# Reviewing mutations in a minibinder for a DsbA family oxidoreductase

The target is a DsbA family oxidoreductase from Actinomycetota.

Target sequence: MQVEVWSDVVCPWCYIGKRRLDEALAAFPGRDDVVVVHRAFQLDPKAVSDGRRTVDVIAEKYGTDPAGAAAMMANVTEVAATVGLSYRLLDTVSGNTRDAHRLVLWAQAQGQSAELLESMYSGYFEQARDIFTTEALCELAAEAGLDSTEARAMLSTTAFVDDVAADQALAAQFGATGVPFFVFDRAYGISGAQPLEAFAATLERAAQGPPE

Starting binder: MRIKVTINAYIDENGDLQTIYHFEETDDEDDDEPFDVDGYAEQLARAILEVLSETLGPEEFAKMLERALFNFFLQMLEDDYKKFVRAVRRLLQ

Computed backbone of the complex, before any changes:
């Protein structure tokens, strides 16, 4: 079984959704036959990496003040805690995620996307680390056991730029308008960080083969 | 080659909303029927809102709607969010 996961590295529901999928997989009898493929998705491909705090960007986008945005973000933080994640959303900054996605796809070509993606999610959401600069991305690669010199060389080129765009176009073909988005054997899909039971039920359904 | 997308939504025995996508490869144009927003979607939305308003007090209902809308928009592609806001503003004129 193949499970394709579209996510953005700045999407707090994507990390929650990953945890819920991981928990469903841990309980799934067919787990050893499941291959998880990570797919790139940028919520805002035109985002600028200018050091603006996430809370200020959200307040502006939704027409509220920073205190209102912080209250909304606190709700997401509470849900993250239910899956063992300690979010620091008020300390995060916004930016363009293209290079982060290029690094994840580069790591996936080497069979190491899972380690890098976890390090990147935890670093960004739980430690408020930079994931937008080449220097920060190379540090995350090294911490995930990847060669940081090779990561820097890759990031200095246009490698994986078209692959990020292709992943986004493929999500649109499945009707995805946001992330996280999950596709099971190209036959079933889940939109959003749904409850654990939805992932468990969909894994069981996909294991029965394509619908007739 | 096109992908036909079918979305099924239902309330299960535990009262939890279940939403699942089904995908089929197709090259037939008669499989591309648009969703009837003025028919089925409006009736489903009304039923959900009526159940929630009867189950929750007014403050709890309002807080839940605000949280749900925020989380929906937070997960949405930025250009689609902008289209949605523009469409809502046009309808309210």
């Amino acid at each position: 079984m193949q499970v394709e996961v579209w996510s953005d590295v700045v999407c707090p529901w994507c990390y929650i959704g990953k945890r819920r999928l991981d928990e469903a997989l841990a309980a799934f009898p067919g787990r050893d036959d499941v291959v998880v493929v990570h797919r790139a998705f940028q919520l805002d491909p035109k985002a600028v990496s200018d050091g603006r705090r996430t809370v200020d960007v959200i307040a502006e986008k939704y027409g509220t003040d920073p205190a209102g945005a912080a209250a909304m973000m606190a709700n997401v933080t509470e849900v993250a805690a239910t899956v063992g994640l300690s979010y620091r959303l008020l300390d995060t900054v916004s930016g363009n995620t293209r290079d982060a996605h290029r690094l994840v796809l580069w790591a996936q070509a080497q069979g190491q996307s899972a380690e890098l993606l976890e390090s990147m999610y935890s670093g960004y959401f739980e430690q408020a680390r930079d994931i937008f600069t080449t220097e920060a991305l190379c540090e995350l690669a090294a911490e995930a056991g990847l060669d940081s010199t090779e990561a820097r060389a890759m990031l200095s080129t246009t490698a994986f730029v078209d692959d990020v765009a292709a992943d986004q176009a493929l999500a649109a073909q499945f009707g995805a308008t946001g992330v996280p988005f999950f596709v099971f054997d190209r036959a079933y899909g889940i939109s959003g960080a749904q409850p654990l039971e939805a992932f468990a039920a969909t894994l069981e359904r996909a294991a029965q083969g394509p619908p007739e | 080659m096109r992908i036909k997308v079918t979305i099924n939504a239902y309330i299960d025995e535990n009262g939890d909303l279940q939403t699942i996508y089904h995908f089929e490869e197709t090259d037939d144009e008669d499989d591309d029927e648009p969703f009837d927003v003025d028919g089925y979607a409006e009736q489903l939305a009304r039923a959900i809102l009526e159940v929630l308003s009867e189950t929750l007090g007014p403050e709890e209902f309002a807080k839940m709607l605000e949280r749900a809308l925020f989380n929906f928009f937070l997960q949405m592609l930025e250009d689609d969010y902008k289209k949605f806001v523009r469409a809502v503003r046009r309808l309210l004129q």

All structures here are models, and every effect on binding is computed from them rather than measured.

## Step 1: F70Y

Binder Phe70, on helix 2, lies against target Ile58, Tyr62 and Met72. Changing it to tyrosine is disfavored by the calculation. No reliable pose emerges, but the added hydroxyl may be costly to bury among these largely nonpolar neighbors.

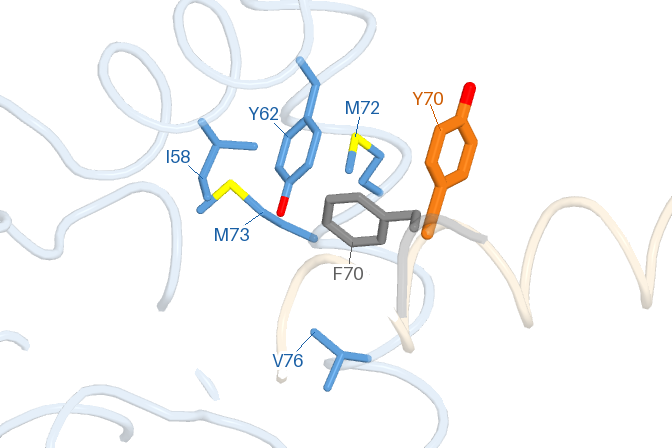
F70Y near target Ile58, Tyr62 and Met72, with the old side chain gray, the new one orange and target residues blue. Only one of the repeated predictions is pictured each time, with dashes for its possible hydrogen bonds; the discussion ignores those that don't recur across predictions.

## Step 2: Y10E + F23I + L77F

Binder Tyr10 has no steady partner. Phe23, on strand 2, touches a target patch including Phe174, Phe181 and Val183, while loop residue Leu77 meets target Phe41 and Leu43. Predicted affinity decreases, and the binder's placement is uncertain. Reshaping two hydrophobic contacts may spoil their fit, though no mutation is isolated.

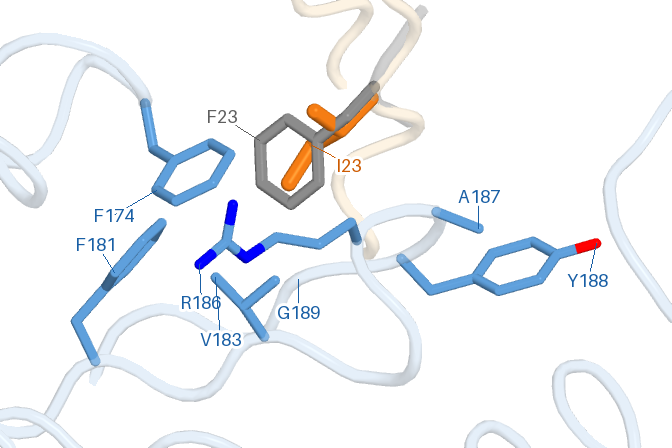
F23I among target Phe174, Phe181, Val183 and Tyr188.

## Step 3: L74K

Binder Leu74, on helix 2, rests on target Pro12 and Trp13. The calculation disfavors lysine here. Its contacts cannot be assigned, but a charge probably suits these nonpolar rings poorly.

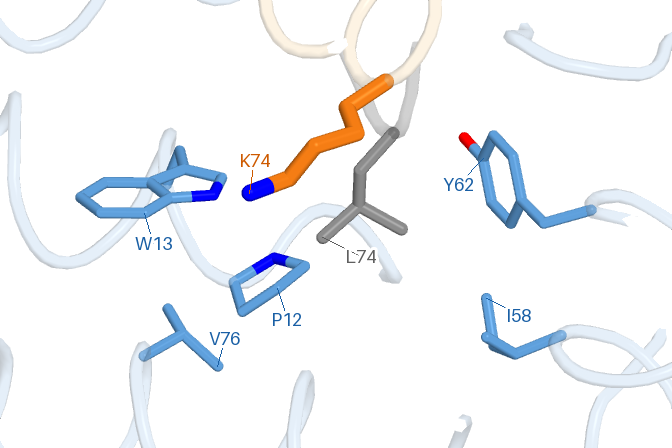
L74K beside target Pro12 and Trp13.

## Step 4: I3Y + M76Y + L77H

Binder Ile3 touches target Gln173 and Phe174. In the loop after helix 2, Met76 grazes target Leu43, Thr177 and Gly178, and Leu77 covers target Phe41 and Leu43. Together the mutations lower predicted affinity and leave the pose unresolved. Histidine may be too polar to replace leucine, although either tyrosine could contribute.

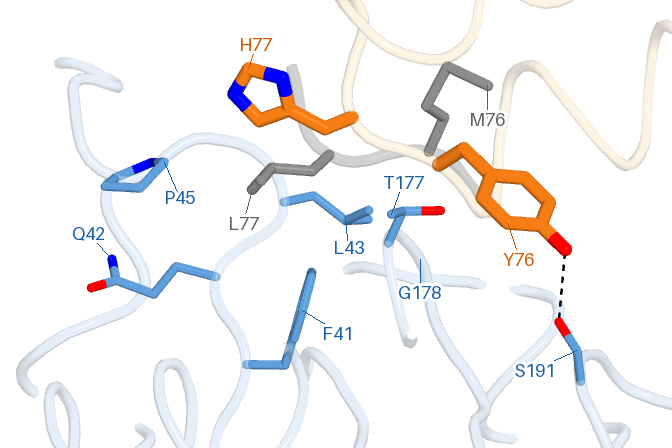
L77H and M76Y near target Phe41, Leu43 and Thr177.

## Step 5: G57D

Binder Gly57 sits in a loop with no lasting target contact. Aspartate is disfavored, and no dependable pose results. Contacts do not explain this; the loop may need a backbone shape that glycine adopts more easily.

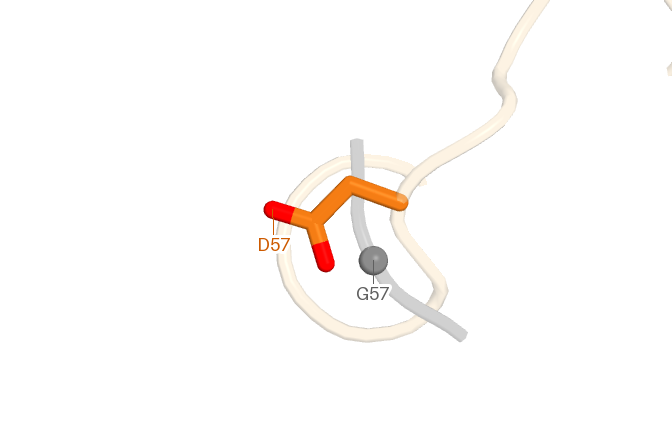
G57D, with no target residue close enough to draw.

## Step 6: Q18E

Binder Gln18, on strand 2, only brushes target Ala198. With glutamate, predicted affinity increases sharply, and this variant replaces the start as the working design.

Glu18 lightly touches target Pro195. Binder Phe73 gains target Ile58 and Lys61, while binder Arg67 leaves target Asn75 and binder Phe23 loses target Arg186 and its backbone hydrogen bond to Ala187. The new charge forms no salt bridge, so the benefit may come from a change in how the binder sits.

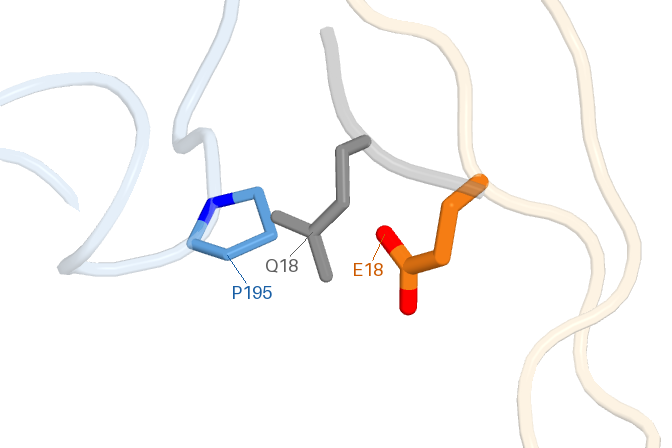
Q18E beside target Pro195.

## Step 7: Y21T + Q43R + E66A

Binder Tyr21, on strand 2, leans on target Ser191. Binder Gln43 has no steady contact, and Glu66 skims target Tyr62. The combination is strongly disfavored, with no trustworthy pose. Threonine may be too short to replace the ring, but the two charge changes could also matter.

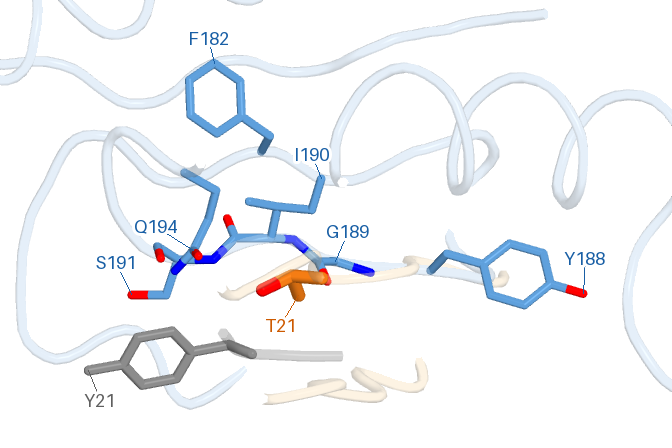
Y21T near target Gly189, Ser191 and Gln194.

## Step 8: Y21R

Binder Tyr21, against target Ser191, now becomes arginine. Predicted affinity decreases. Arg21 contacts target Phe181 and pairs its backbone with target Gly189, while binder Phe73 loses target Ile58 and Lys61 and binder Asp80 loses target Thr177. The pattern resembles the starting interface, suggesting that the rearrangement seen with Q18E is undone.

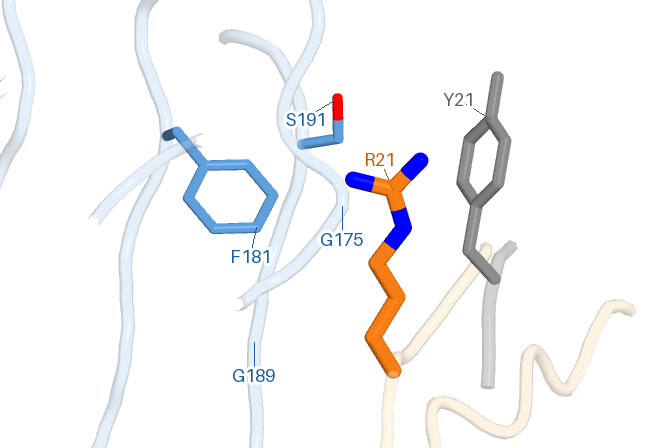
Y21R with target Phe181, Gly189 and Ser191.

## Step 9: E25Y

Binder Glu25, farther along strand 2, has no regular target partner. The calculation disfavors tyrosine in its place. Tyr25 lies against target Arg186 and hydrogen-bonds to its backbone, but binder Phe73 and Asp80 lose the same contacts as in step 8. Those losses may outweigh the local gain.

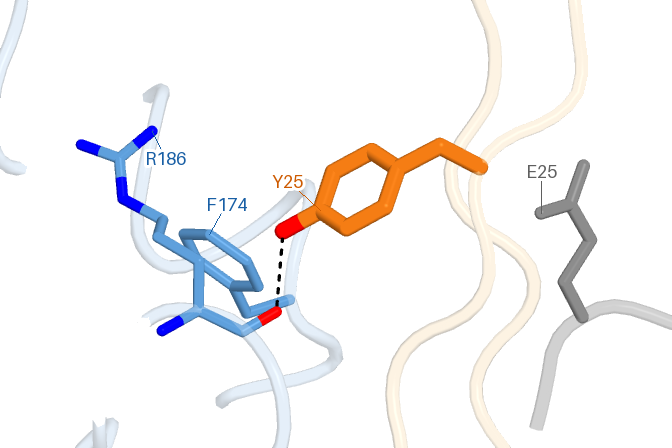
E25Y near target Phe174 and Arg186.

## Step 10: I3Y

Binder Ile3, on strand 1, contacts target Phe174. Tyrosine leaves predicted affinity essentially unchanged and is not kept. It retains Phe174 and reaches target Arg186, so the site seems to tolerate a ring without rewarding it.

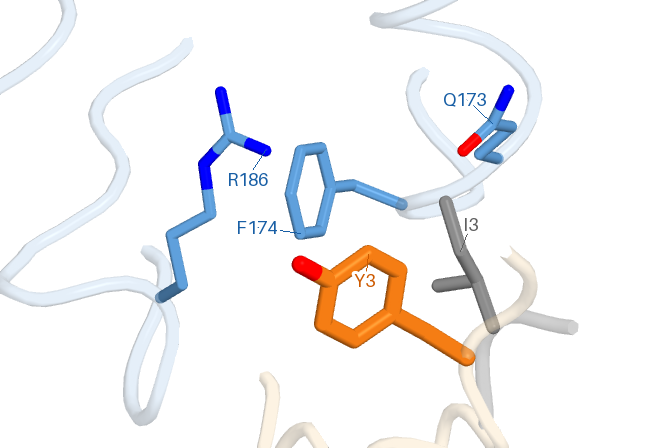
I3Y beside target Gln173, Phe174 and Arg186.

## Step 11: H22V

Binder His22, on strand 2, makes glancing contact with target Gly189 and Arg205. Valine is neither favored nor disfavored, so histidine stays. Val22 meets target Tyr188 and Pro211, apparently an even trade.

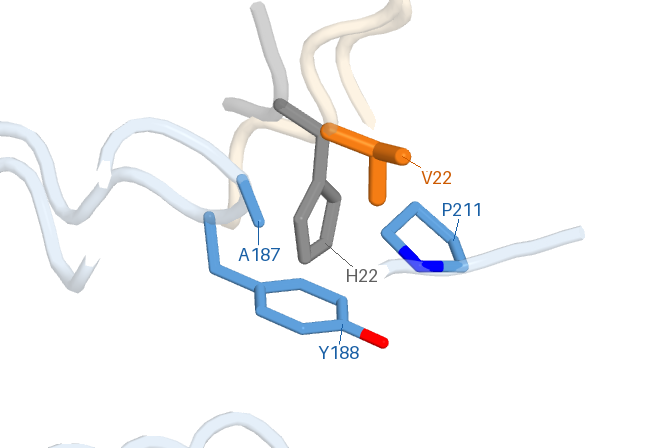
H22V near target Tyr188 and Pro211.

## Step 12: E66I + L69T + M76Y

Binder Glu66 and Leu69, on helix 2, just reach target Tyr62, and binder Met76 grazes target Leu43, Thr177 and Gly178. Predicted affinity falls steeply, and the new contacts are uncertain. A rigid ring at 76 may crowd the loop, which would also fit step 4, but neither step isolates M76Y.

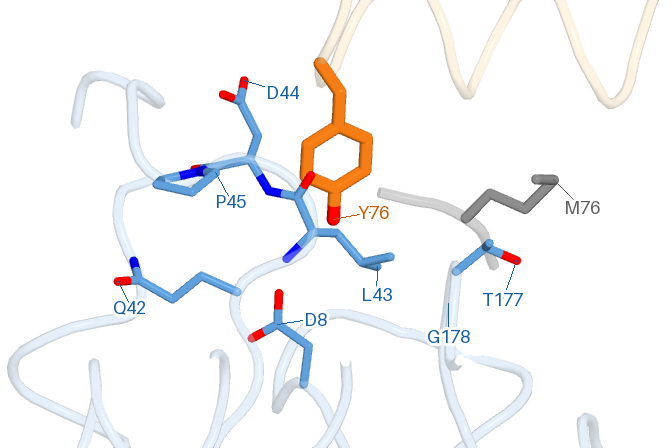
M76Y near target Leu43, Thr177 and Gly178.

## Step 13: L69H + N71V + D80L

Binder Leu69 skims target Tyr62, binder Asn71 lies on target Trp13, and binder Asp80 meets target Thr177. The calculation strongly disfavors this set and settles on no clear pose. Positions 71 and 80 may need their small polar side chains, though the effects cannot be separated.

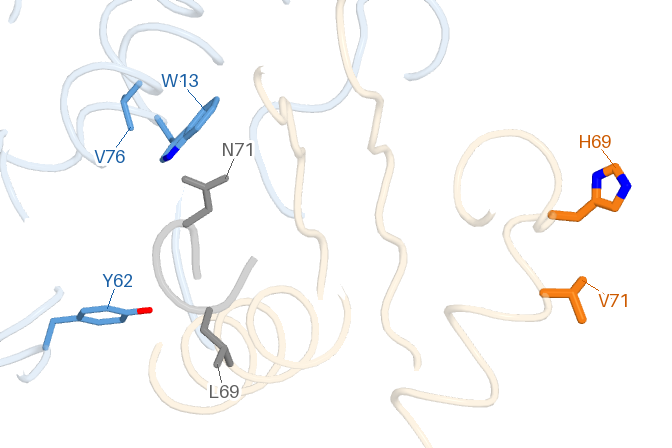
N71V and L69H with target Trp13, Tyr62 and Val76.

## Step 14: Y21R + E25Y + L49V

Binder Tyr21 rests on target Ser191, while binder Glu25 and Leu49, the latter on helix 1, lack steady target contacts. This combination is strongly favored and joins Q18E in the working design.

Arg21 hydrogen-bonds to the backbone of target Ser191 and to target Gln194. Tyr25 settles among target Phe174, Val183 and Arg186 through Gly189, hydrogen-bonding to the backbone of Phe174. Val49 makes no steady contact.

Relative to the start, the strand pairing has slid by two residues. Target Gly189 now pairs with binder position 23 instead of 21, and target Ala187 with 25 instead of 23. Y21R and E25Y are each disfavored alone, so they plausibly cooperate to hold this longer pairing, though L49V may also contribute.

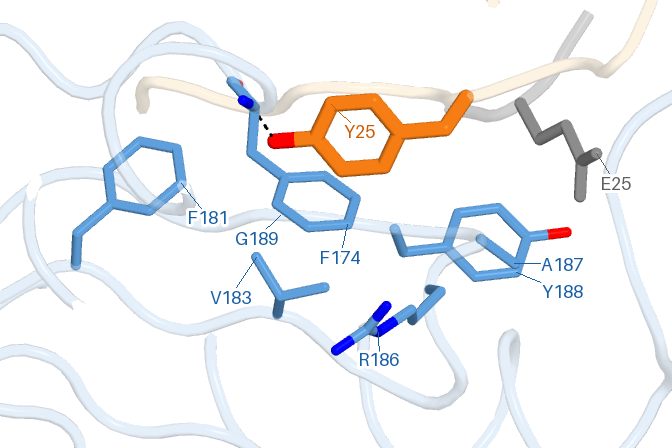
E25Y among target Phe174, Val183, Arg186 and Ala187.

## Step 15: H22I + F73M + L77G

Binder His22 now touches target Ile190, binder Phe73 lies on target Lys61 and Tyr62, and binder Leu77 covers target Phe41 and Leu43. A large decrease in predicted affinity follows.

Ile22 makes only light contacts, whereas Met73 keeps both partners and adds target Ile58. Gly77 retains the backbone hydrogen bond to target Thr177 but loses the side-chain packing. That loss is a likely cause, although it is not isolated and binder Glu18 also comes off target Pro195.

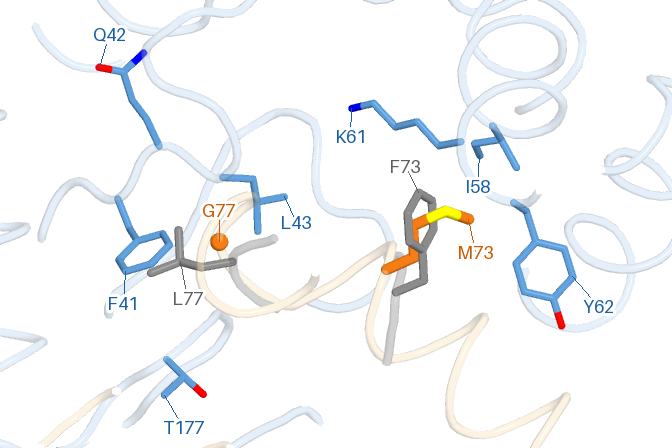
L77G and F73M near target Phe41, Leu43, Lys61 and Tyr62.

## Step 16: Q75M

Binder Gln75, ending helix 2, sits against target Trp13 and shares a backbone hydrogen bond with target Val179. Predicted affinity holds about level with methionine, which is not adopted. Both interactions persist, suggesting that the side-chain amide is dispensable.

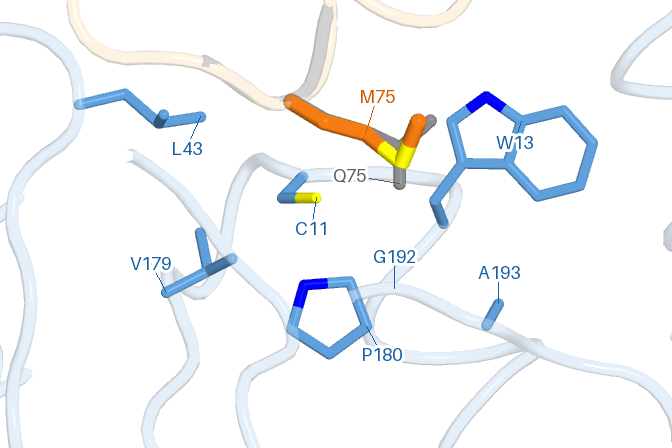
Q75M beside target Trp13 and Val179.

## Step 17: E18V

Binder Glu18 lies against target Pro195. Valine is heavily disfavored, and the binder cannot be placed reliably. Since glutamate also outperforms glutamine, its negative charge may matter, though the contacts do not show why.

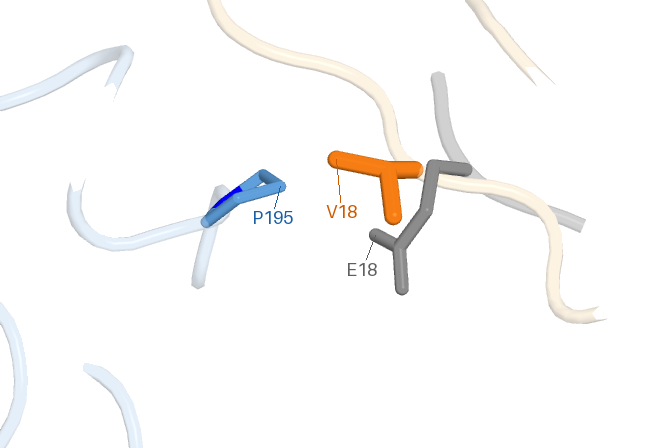
E18V next to target Pro195.

## Q18E + Y21R + E25Y + L49V

The working design from step 14 is the best overall, with a confidently modelled interface and a large increase in predicted affinity over the start.

Final binder: MRIKVTINAYIDENGDLETIRHFEYTDDEDDDEPFDVDGYAEQLARAIVEVLSETLGPEEFAKMLERALFNFFLQMLEDDYKKFVRAVRRLLQ

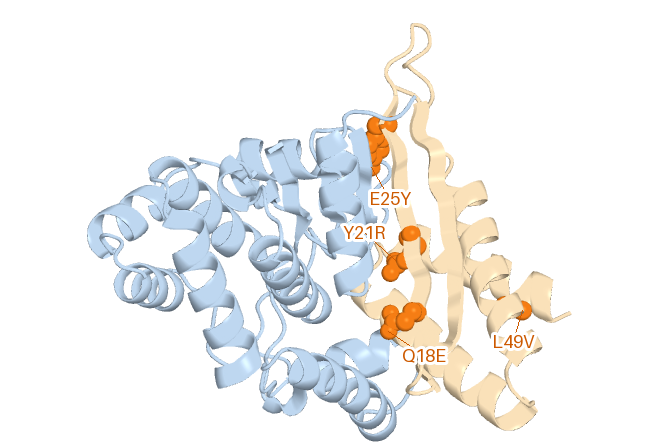
The final complex, with the target pale blue, the binder pale orange and the side chains changed by Q18E + Y21R + E25Y + L49V as orange spheres.

## What the predictions favor

The predictions favor a binder strand paired with target Ala187, Gly189 and Ser191. It carries aromatic rings at 23 and 25 for the patch around target Phe174, Phe181 and Val183, arginine at 21, and glutamate at 18 beside target Pro195. Arg21, Tyr25 and Val49 are best carried together.

On helix 2 and the following loop, they favor hydrophobic side chains: binder Phe70 and Phe73 around target Tyr62, binder Leu74 on target Trp13, and binder Leu77 on target Phe41 and Leu43. Backbone hydrogen bonds to target Thr177 and Val179 accompany this packing. Binder position 75 accepts methionine, while 3 and 22 tolerate tyrosine and valine, at least before the strand shifts.

The calculation argues against a hydroxyl at binder position 70, lysine at 74, aspartate at 57 and valine at 18. Replacing Leu77 or putting tyrosine at 76 also looks risky, although that evidence comes only from combined mutations.